# A nanobody against an AlpA family phage regulatory protein

The target is an AlpA family phage regulatory protein from Methylococcaceae, possibly a single domain of it.

Target sequence: MKQFFPSTIQFRKLPDVKESTGDSRTTHYRKIQDGLMTRPVSRGGGRVAWPGYEIDAINRARVSGFRDEAIKDLVTKLHELRSLETWA

Starting nanobody, numbered sequentially along the chain: QVQLVESGGGPVEAGGSLRLSCAASGRTSSIFAMAWFRQAPGKEREFLSVLHLVSLETSIADSVKGRFTMSRDPAKITVYLQMNGLKPEDTAVYYCAASKRKRLRNPDDESKYNDWGQGTQVTVSS

This is the structural model for those sequences.
């Protein structure tokens, strides 16, 4: 099996995330509220971003025909992958 | 706990096809990979395929590459094994397994799987 995680993490700020998903700002944050998108990561100083691989995983799932319930499960798993043990 | 239920096994003529299913239930948010293994009479259990539930990437054993394909249901935590060109040597009990490991290397290592189904019999006649 190929290594799942990239060797580096690239942050995407909201404009790049919107370009990646095609969603408006309002839709993006509503999806977060509904469990259909991951919560942002703090970059310090009140700035936020999303790990690029999370956006790509959600996009790939939607291209594969995943419906909202399956997307919610995926988002839960993506949040769990943020834990320190994943990167140790 | 995750419960795994295999289905779709049975008798099939050589050259035929079968599609096995494995439905996962329970704490499915805790598993990150699902795999297929098989065990023929008198042989050790053999790894066939694994699918990562986040990346949707699959890997398949060389012995069945080109004949077997693993996939996932887009609506639920169910994986499939499509088996084509079946041969008498494919006769075995087929097992579904699930792993809680977020990073799963060497997926053929049975000790990395936390939950197993009871298996479904595939019998290929000539």
């Amino acid at each position: 099996m190929k290594q799942f995680f990239p060797s580096t993490i690239q942050f995407r700020k909201l404009p790049d995330v919107k370009e990646s998903t095609g969603d408006s700002r309002t839709t993006h944050y509503r999806k977060i509220q509904d469990g259909l998108m991951t919560r942002p990561v703090s970059r310090g100083g009140g700035r936020v971003a999303w790990p690029g691989y999370e956006i790509d995983a959600i996009n790939r799932a939607r291209v594969s025909g995943f419906r909202d319930e399956a997307i919610k499960d995926l988002v839960t798993k993506l949040h769990e992958l943020r834990s320190l043990e994943t990167w140790a | 706990q995750v419960q795994l239920v295999e289905s779709g096994g049975g008798p099939v003529e050589a050259g035929g096809s079968l599609r096995l299913s494995c439905a996962a239930s329970g704490r499915t948010s805790s598993i990150f990979a699902m795999a297929w293994f098989r065990q023929a009479p008198g042989k050790e259990r053999e790894f066939l395929s694994v699918l990562h539930l986040v990346s949707l990437e699959t890997s398949i054993a060389d012995s069945v590459k080109g004949r077997f394909t693993m996939s996932r249901d887009p609506a639920k935590i169910t994986v499939y094994l499509q088996m084509n060109g079946l041969k008498p040597e494919d006769t075995a009990v087929y097992y579904c397994a699930a792993s809680k490991r977020k990073r799963l290397r060497n997926p053929d290592d049975e000790s990395k799987y936390n939950d197993w189904g009871q298996g479904t019999q595939v019998t290929v006649s000539s």

All structures and binding effects here are model predictions, and experiments might show otherwise.

## CDR2 and the target's aromatic patch

The first round tried S55F in the binder's CDR2, where the serine had touched target F4 and made a backbone hydrogen bond to target R60. Predicted binding rose sharply. The phenylalanine lay against target F4, F5, Y53 and L81, probably filling a hydrophobic hollow that serine was too small and polar to occupy. This design became the template, the best so far and the basis for further mutations.

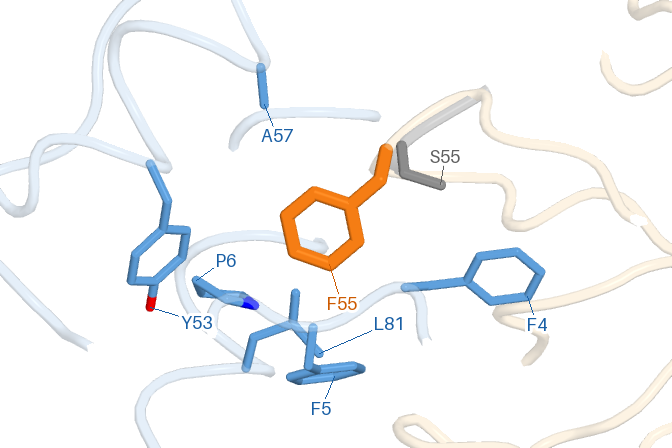
S55F beside target F4, F5, Y53 and L81, with the old side chain gray, the new one orange and target residues blue. Dashes in these pictures mark polar contacts in a single prediction; the discussion ignores those that don't recur across predictions.

Round 2 paired L56Y with K102N. The leucine had rested on target A61 and F66, its backbone bonded to R60, while the CDR3 lysine had formed salt bridges with target E80 and E85. With both in place, modelled binding fell steeply. The tyrosine lost the backbone bond, and the asparagine gave up the salt bridges for contacts with target L81 and T86. Either loss could have mattered, and the template was kept.

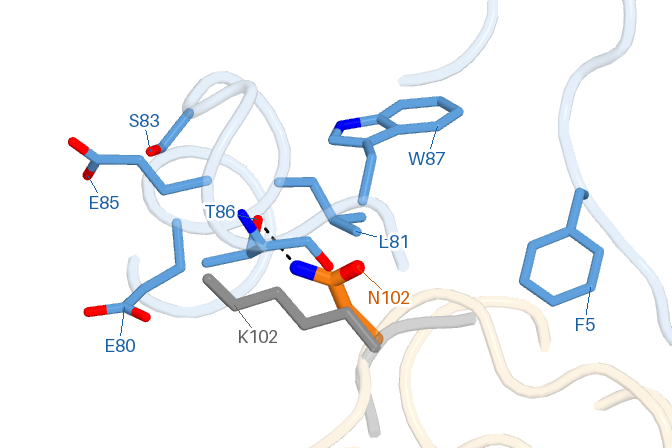
K102N near target E80, L81, E85 and T86.

In round 3, S59T replaced a serine that only grazed target M1 and K2. One would expect this variant to bind about as tightly as the template. Threonine settled against target M1, but binder L56 lost touch with target A61, perhaps an even trade. The mutation was not retained.

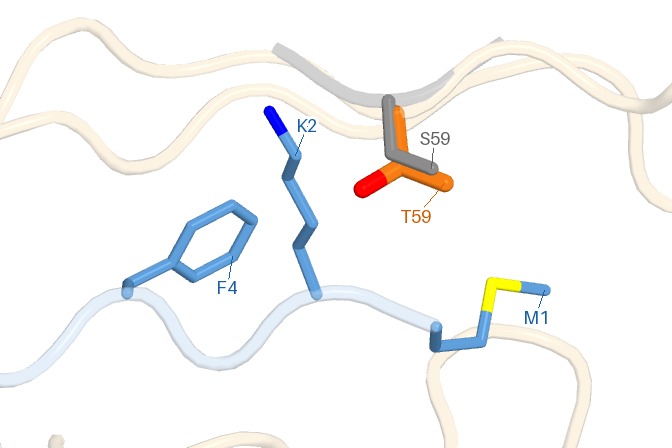
S59T beside target M1, K2 and F4.

Round 4 modified the binder through L56Y, again replacing the leucine on target A61 and F66, and D108T, at a position without steady contact. Predicted affinity dropped heavily. The tyrosine held only target F66, and the threonine found no partner. Two setbacks sharing L56Y suggested that this site suited leucine better than a bulky ring, although the mutation was never tested alone.

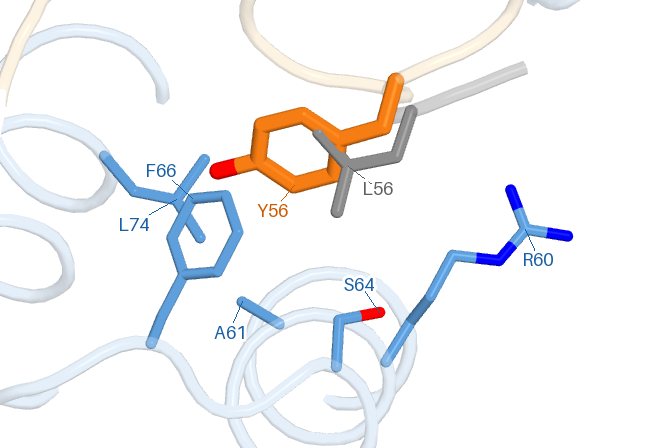
L56Y near target R60, A61 and F66.

Round 5 combined S29D, F55P and L56V. The serine's backbone had bonded to target K77, while the other two residues had covered the aromatic patch and the neighbouring target A61 and F66. The change badly hurt predicted binding, and no reliable pose emerged. Proline removes the aromatic ring and constrains the backbone, making it a plausible culprit among the three. The template stood.

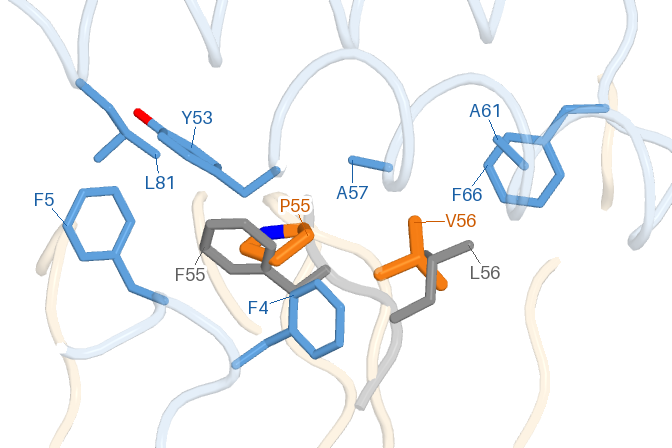
F55P and L56V with target F4, F5, Y53, A61 and F66.

## CDR3 and the borders of the patch

Round 6 tried H52N and K102H, replacing a histidine against target F4 and the lysine paired with target E80 and E85. Binding rose, according to the model. The asparagine hardly reached the target, while the new histidine lay along target E80, L81 and T86, hydrogen bonding to T86 and the E80 backbone. Binder R105 also gained a bond to the backbone of target A88. The lysine's salt bridges thus seemed dispensable, though neither mutation could be credited alone. Both entered the template.

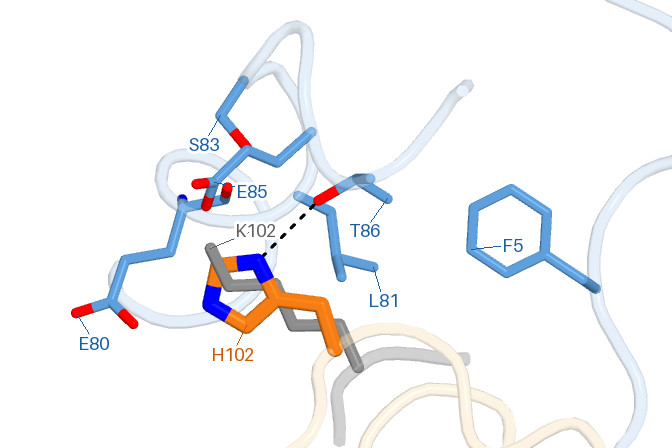
K102H beside target E80, L81 and T86.

Round 7 introduced F32D, F55Q and E57F. Binder F32 had leaned on target K77, E80 and L81; F55 by now reached target P6 and A57 as well; and binder E57 had a salt bridge to target R60. With these mutations in place, predicted binding fell drastically. No pose could be assigned with confidence. Making two contact rings polar while removing a charge pair probably cost too much, and none was kept.

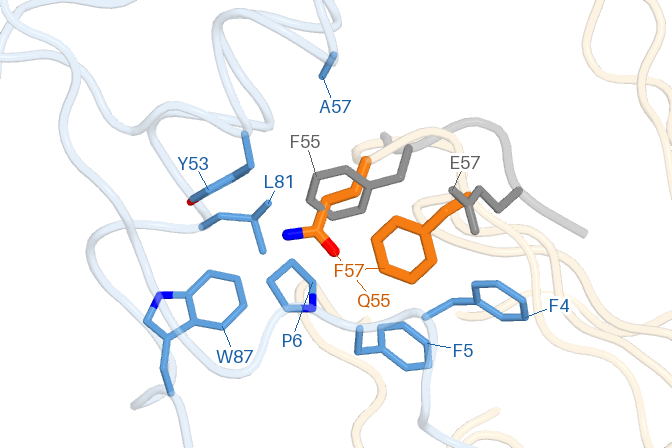
F55Q and E57F near target F4, F5, Y53 and L81.

Round 8 brought together F55W, E57D and P107Y, altering the central ring, the partner of target R60 and a proline resting on target M1. One would expect this variant to bind more weakly than the template. Tryptophan did reach target L78, and tyrosine spread over target M1, K2 and Q3. However, the shorter aspartate lost the salt bridge, and binder R105 released target A88. The added contacts apparently did not compensate, so the template remained.

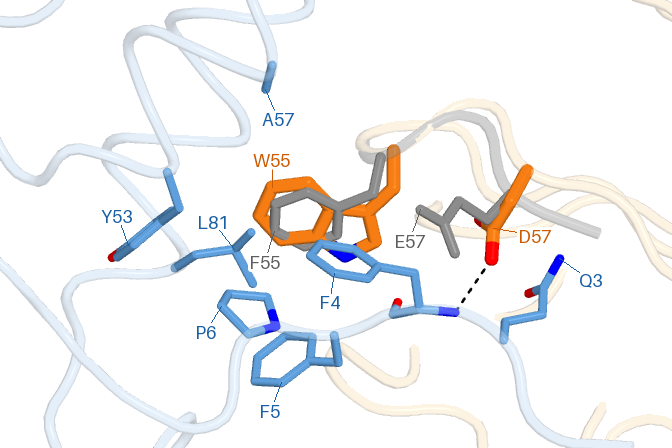
F55W and E57D among target Q3, F4, F5 and Y53.

In round 9 the binder was modified through V50I, L53I and F55L. The valine had touched target Q3, the leucine had brushed target L74 and K77, and the phenylalanine had filled the patch. Computed affinity fell far below the template's. Of the patch residues, the new leucine packed only against target Y53, suggesting that hydrophobicity without a broad, flat ring was insufficient, though both isoleucines may have contributed.

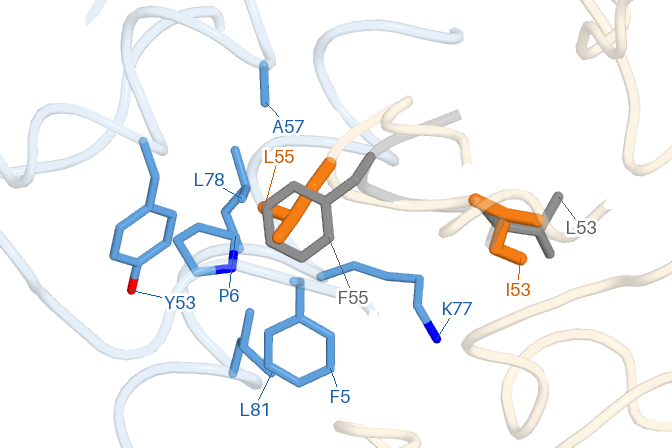
F55L and L53I near target F5, Y53, K77 and L81.

Round 10 combined S29W, V50T and S59Y, at positions that had met target K77, Q3 and M1, respectively. The change hurt predicted binding. Tryptophan merely kept the backbone bond to K77, threonine hydrogen bonded to Q3, and tyrosine stayed on M1. These contacts did not explain the decline, and the mutations were dropped.

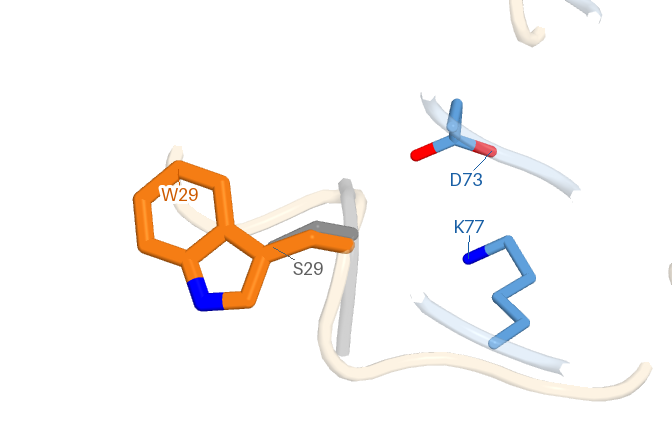
S29W beside target D73 and K77.

Round 11 tried F55Y and H102Y, exchanging the ring in the aromatic patch and the ring along target E80, L81 and T86. Modelled binding dropped sharply, with no dependable pose. A buried hydroxyl at binder position 55 might have lacked a partner, or tyrosine might have been too large at 102. The template was unchanged.

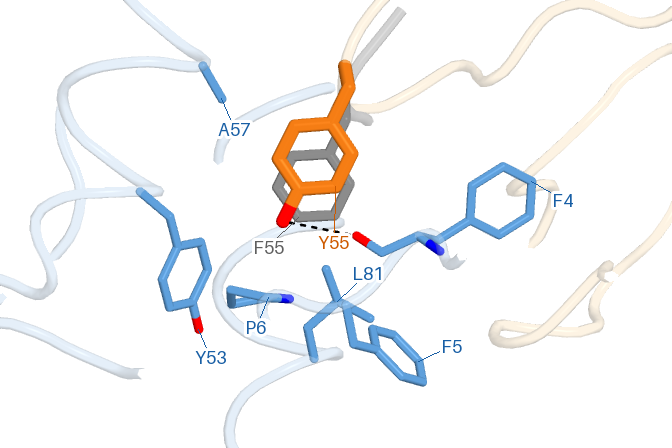
F55Y with target F4, F5, P6, Y53, A57 and L81.

Round 12 made I31D, E57V and R103I. The isoleucine's backbone had bonded to target K77, the glutamate had paired with target R60, and the arginine had lain against target F5. With all three in place, predicted binding fell greatly. The pose shifted: the aspartate kept the backbone bond, but the salt bridge and the arginine's packing disappeared, and binder F32 left target L81. Several losses probably added up, and the variant was set aside.

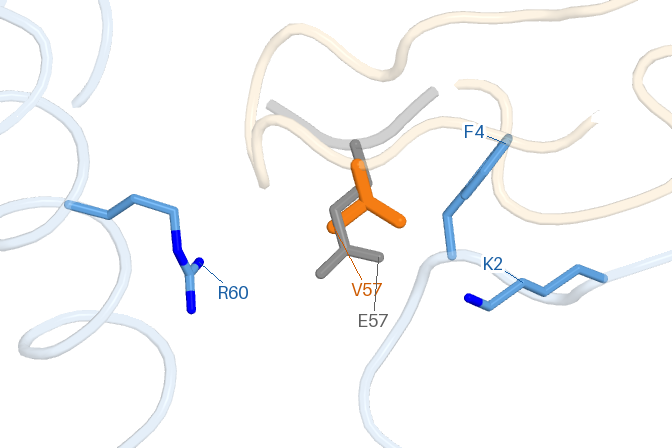
E57V near target K2, F4 and R60.

In round 13, N52F and R105Y replaced an asparagine that skimmed target Q3 and F4 and the arginine bonded to target A88. One would expect this variant to bind far more weakly than the template. The phenylalanine met target Q3 while binder V50 lost that contact, and the tyrosine only brushed target M1. Crowding or the missing hydrogen bond may have been responsible.

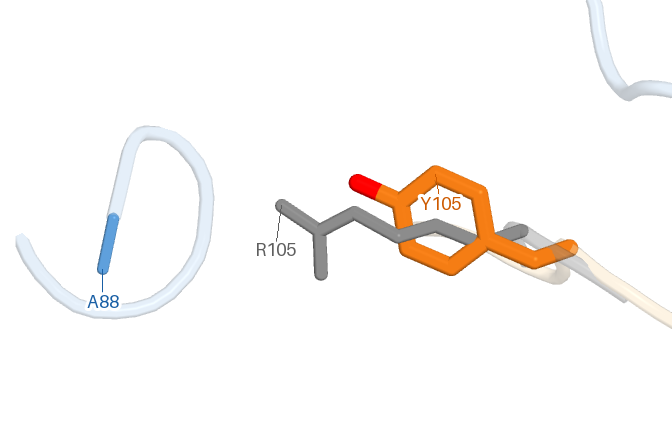
R105Y shown with target A88.

Round 14 modified the binder through F55W alone, replacing the ring that spanned target F4, F5, P6, Y53, A57 and L81. Predicted affinity fell. Tryptophan gained target L78 and a hydrogen bond to the F4 backbone, but lost F5 and the backbone bond to R60. The larger ring probably fitted the hollow less well, and phenylalanine stayed.

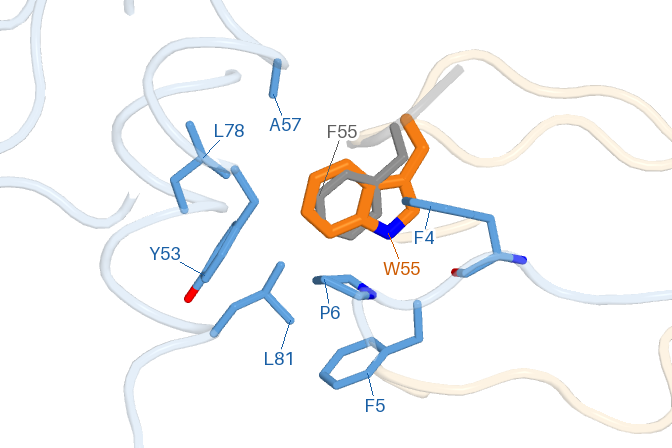
F55W among target F4, F5, P6, Y53, L78 and L81.

## The helix face around target K77

Round 15 combined S29T, L53D and N114D. The serine's backbone had bonded to target K77, the leucine had scarcely touched target L74 and K77, and the asparagine had no lasting contact. The change helped predicted binding. Threonine packed against target D73, and binder D53 formed a salt bridge with target K77, while binder D114 remained without a partner. The new charge pair was a likely contributor, perhaps also offsetting binder R72, whose positive charge now lay near that lysine. No mutation was isolated, and all three joined the template.

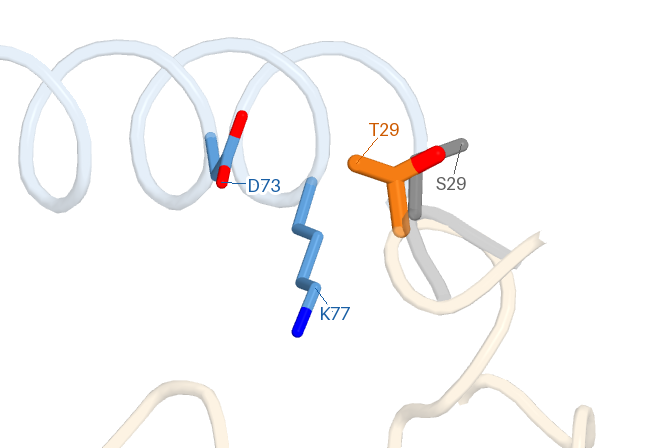
S29T beside target D73 and K77.

Round 16 tried D53N and N106V, replacing the aspartate paired with target K77 and an asparagine with no stable contact. Binding dropped steeply in the model. The neutral amide lost the salt bridge, while valine engaged target K2 and F4 and several other contacts rearranged. This fitted a role for the negative charge, although the valine could also have disturbed the fit.

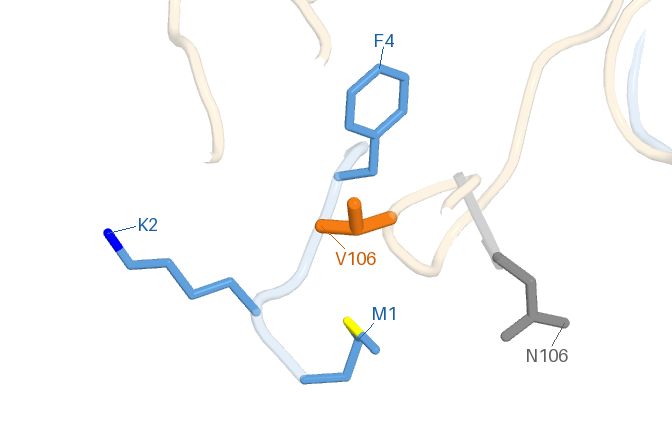
N106V near target M1, K2 and F4, with the old binder laid onto the new pose.

## The assembled interface

The best design came from round 15 and carried S29T, H52N, L53D, S55F, K102H and N114D. It was predicted to bind far better than the starting nanobody, with a confidently modelled interface.

Final sequence: QVQLVESGGGPVEAGGSLRLSCAASGRTTSIFAMAWFRQAPGKEREFLSVLNDVFLETSIADSVKGRFTMSRDPAKITVYLQMNGLKPEDTAVYYCAASKRHRLRNPDDESKYDDWGQGTQVTVSS

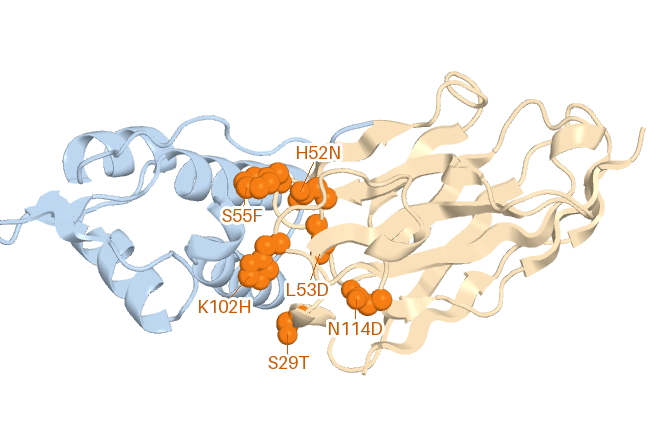
The final complex, with the target pale blue, the binder pale orange and side chains that differ from the start as orange spheres.

Above all, the predictions favored phenylalanine at binder position 55, set against target F4, F5, P6, Y53, A57 and L81. Serine and tryptophan were each less favorable there in direct comparisons, and variants containing leucine, tyrosine, glutamine or proline all fared poorly. Around it, the best design kept hydrophobic support from binder F32 and V54 on the target's K77 to L81 helix face, and from L56 on target A61 and F66.

With less certainty, because mutations came in groups, the predictions favored a negative charge at binder position 53 facing target K77, a small polar residue at 52, and histidine at 102 along target E80, L81 and T86. They also supported keeping binder E57 near target F4 and R60, R103 on target F5, and R105 bonded to target A88. The choices to avoid were any replacement of binder F55 and, more tentatively, bulky rings at 52, 56 or 102 and mutations that removed the charges at 53 or 57.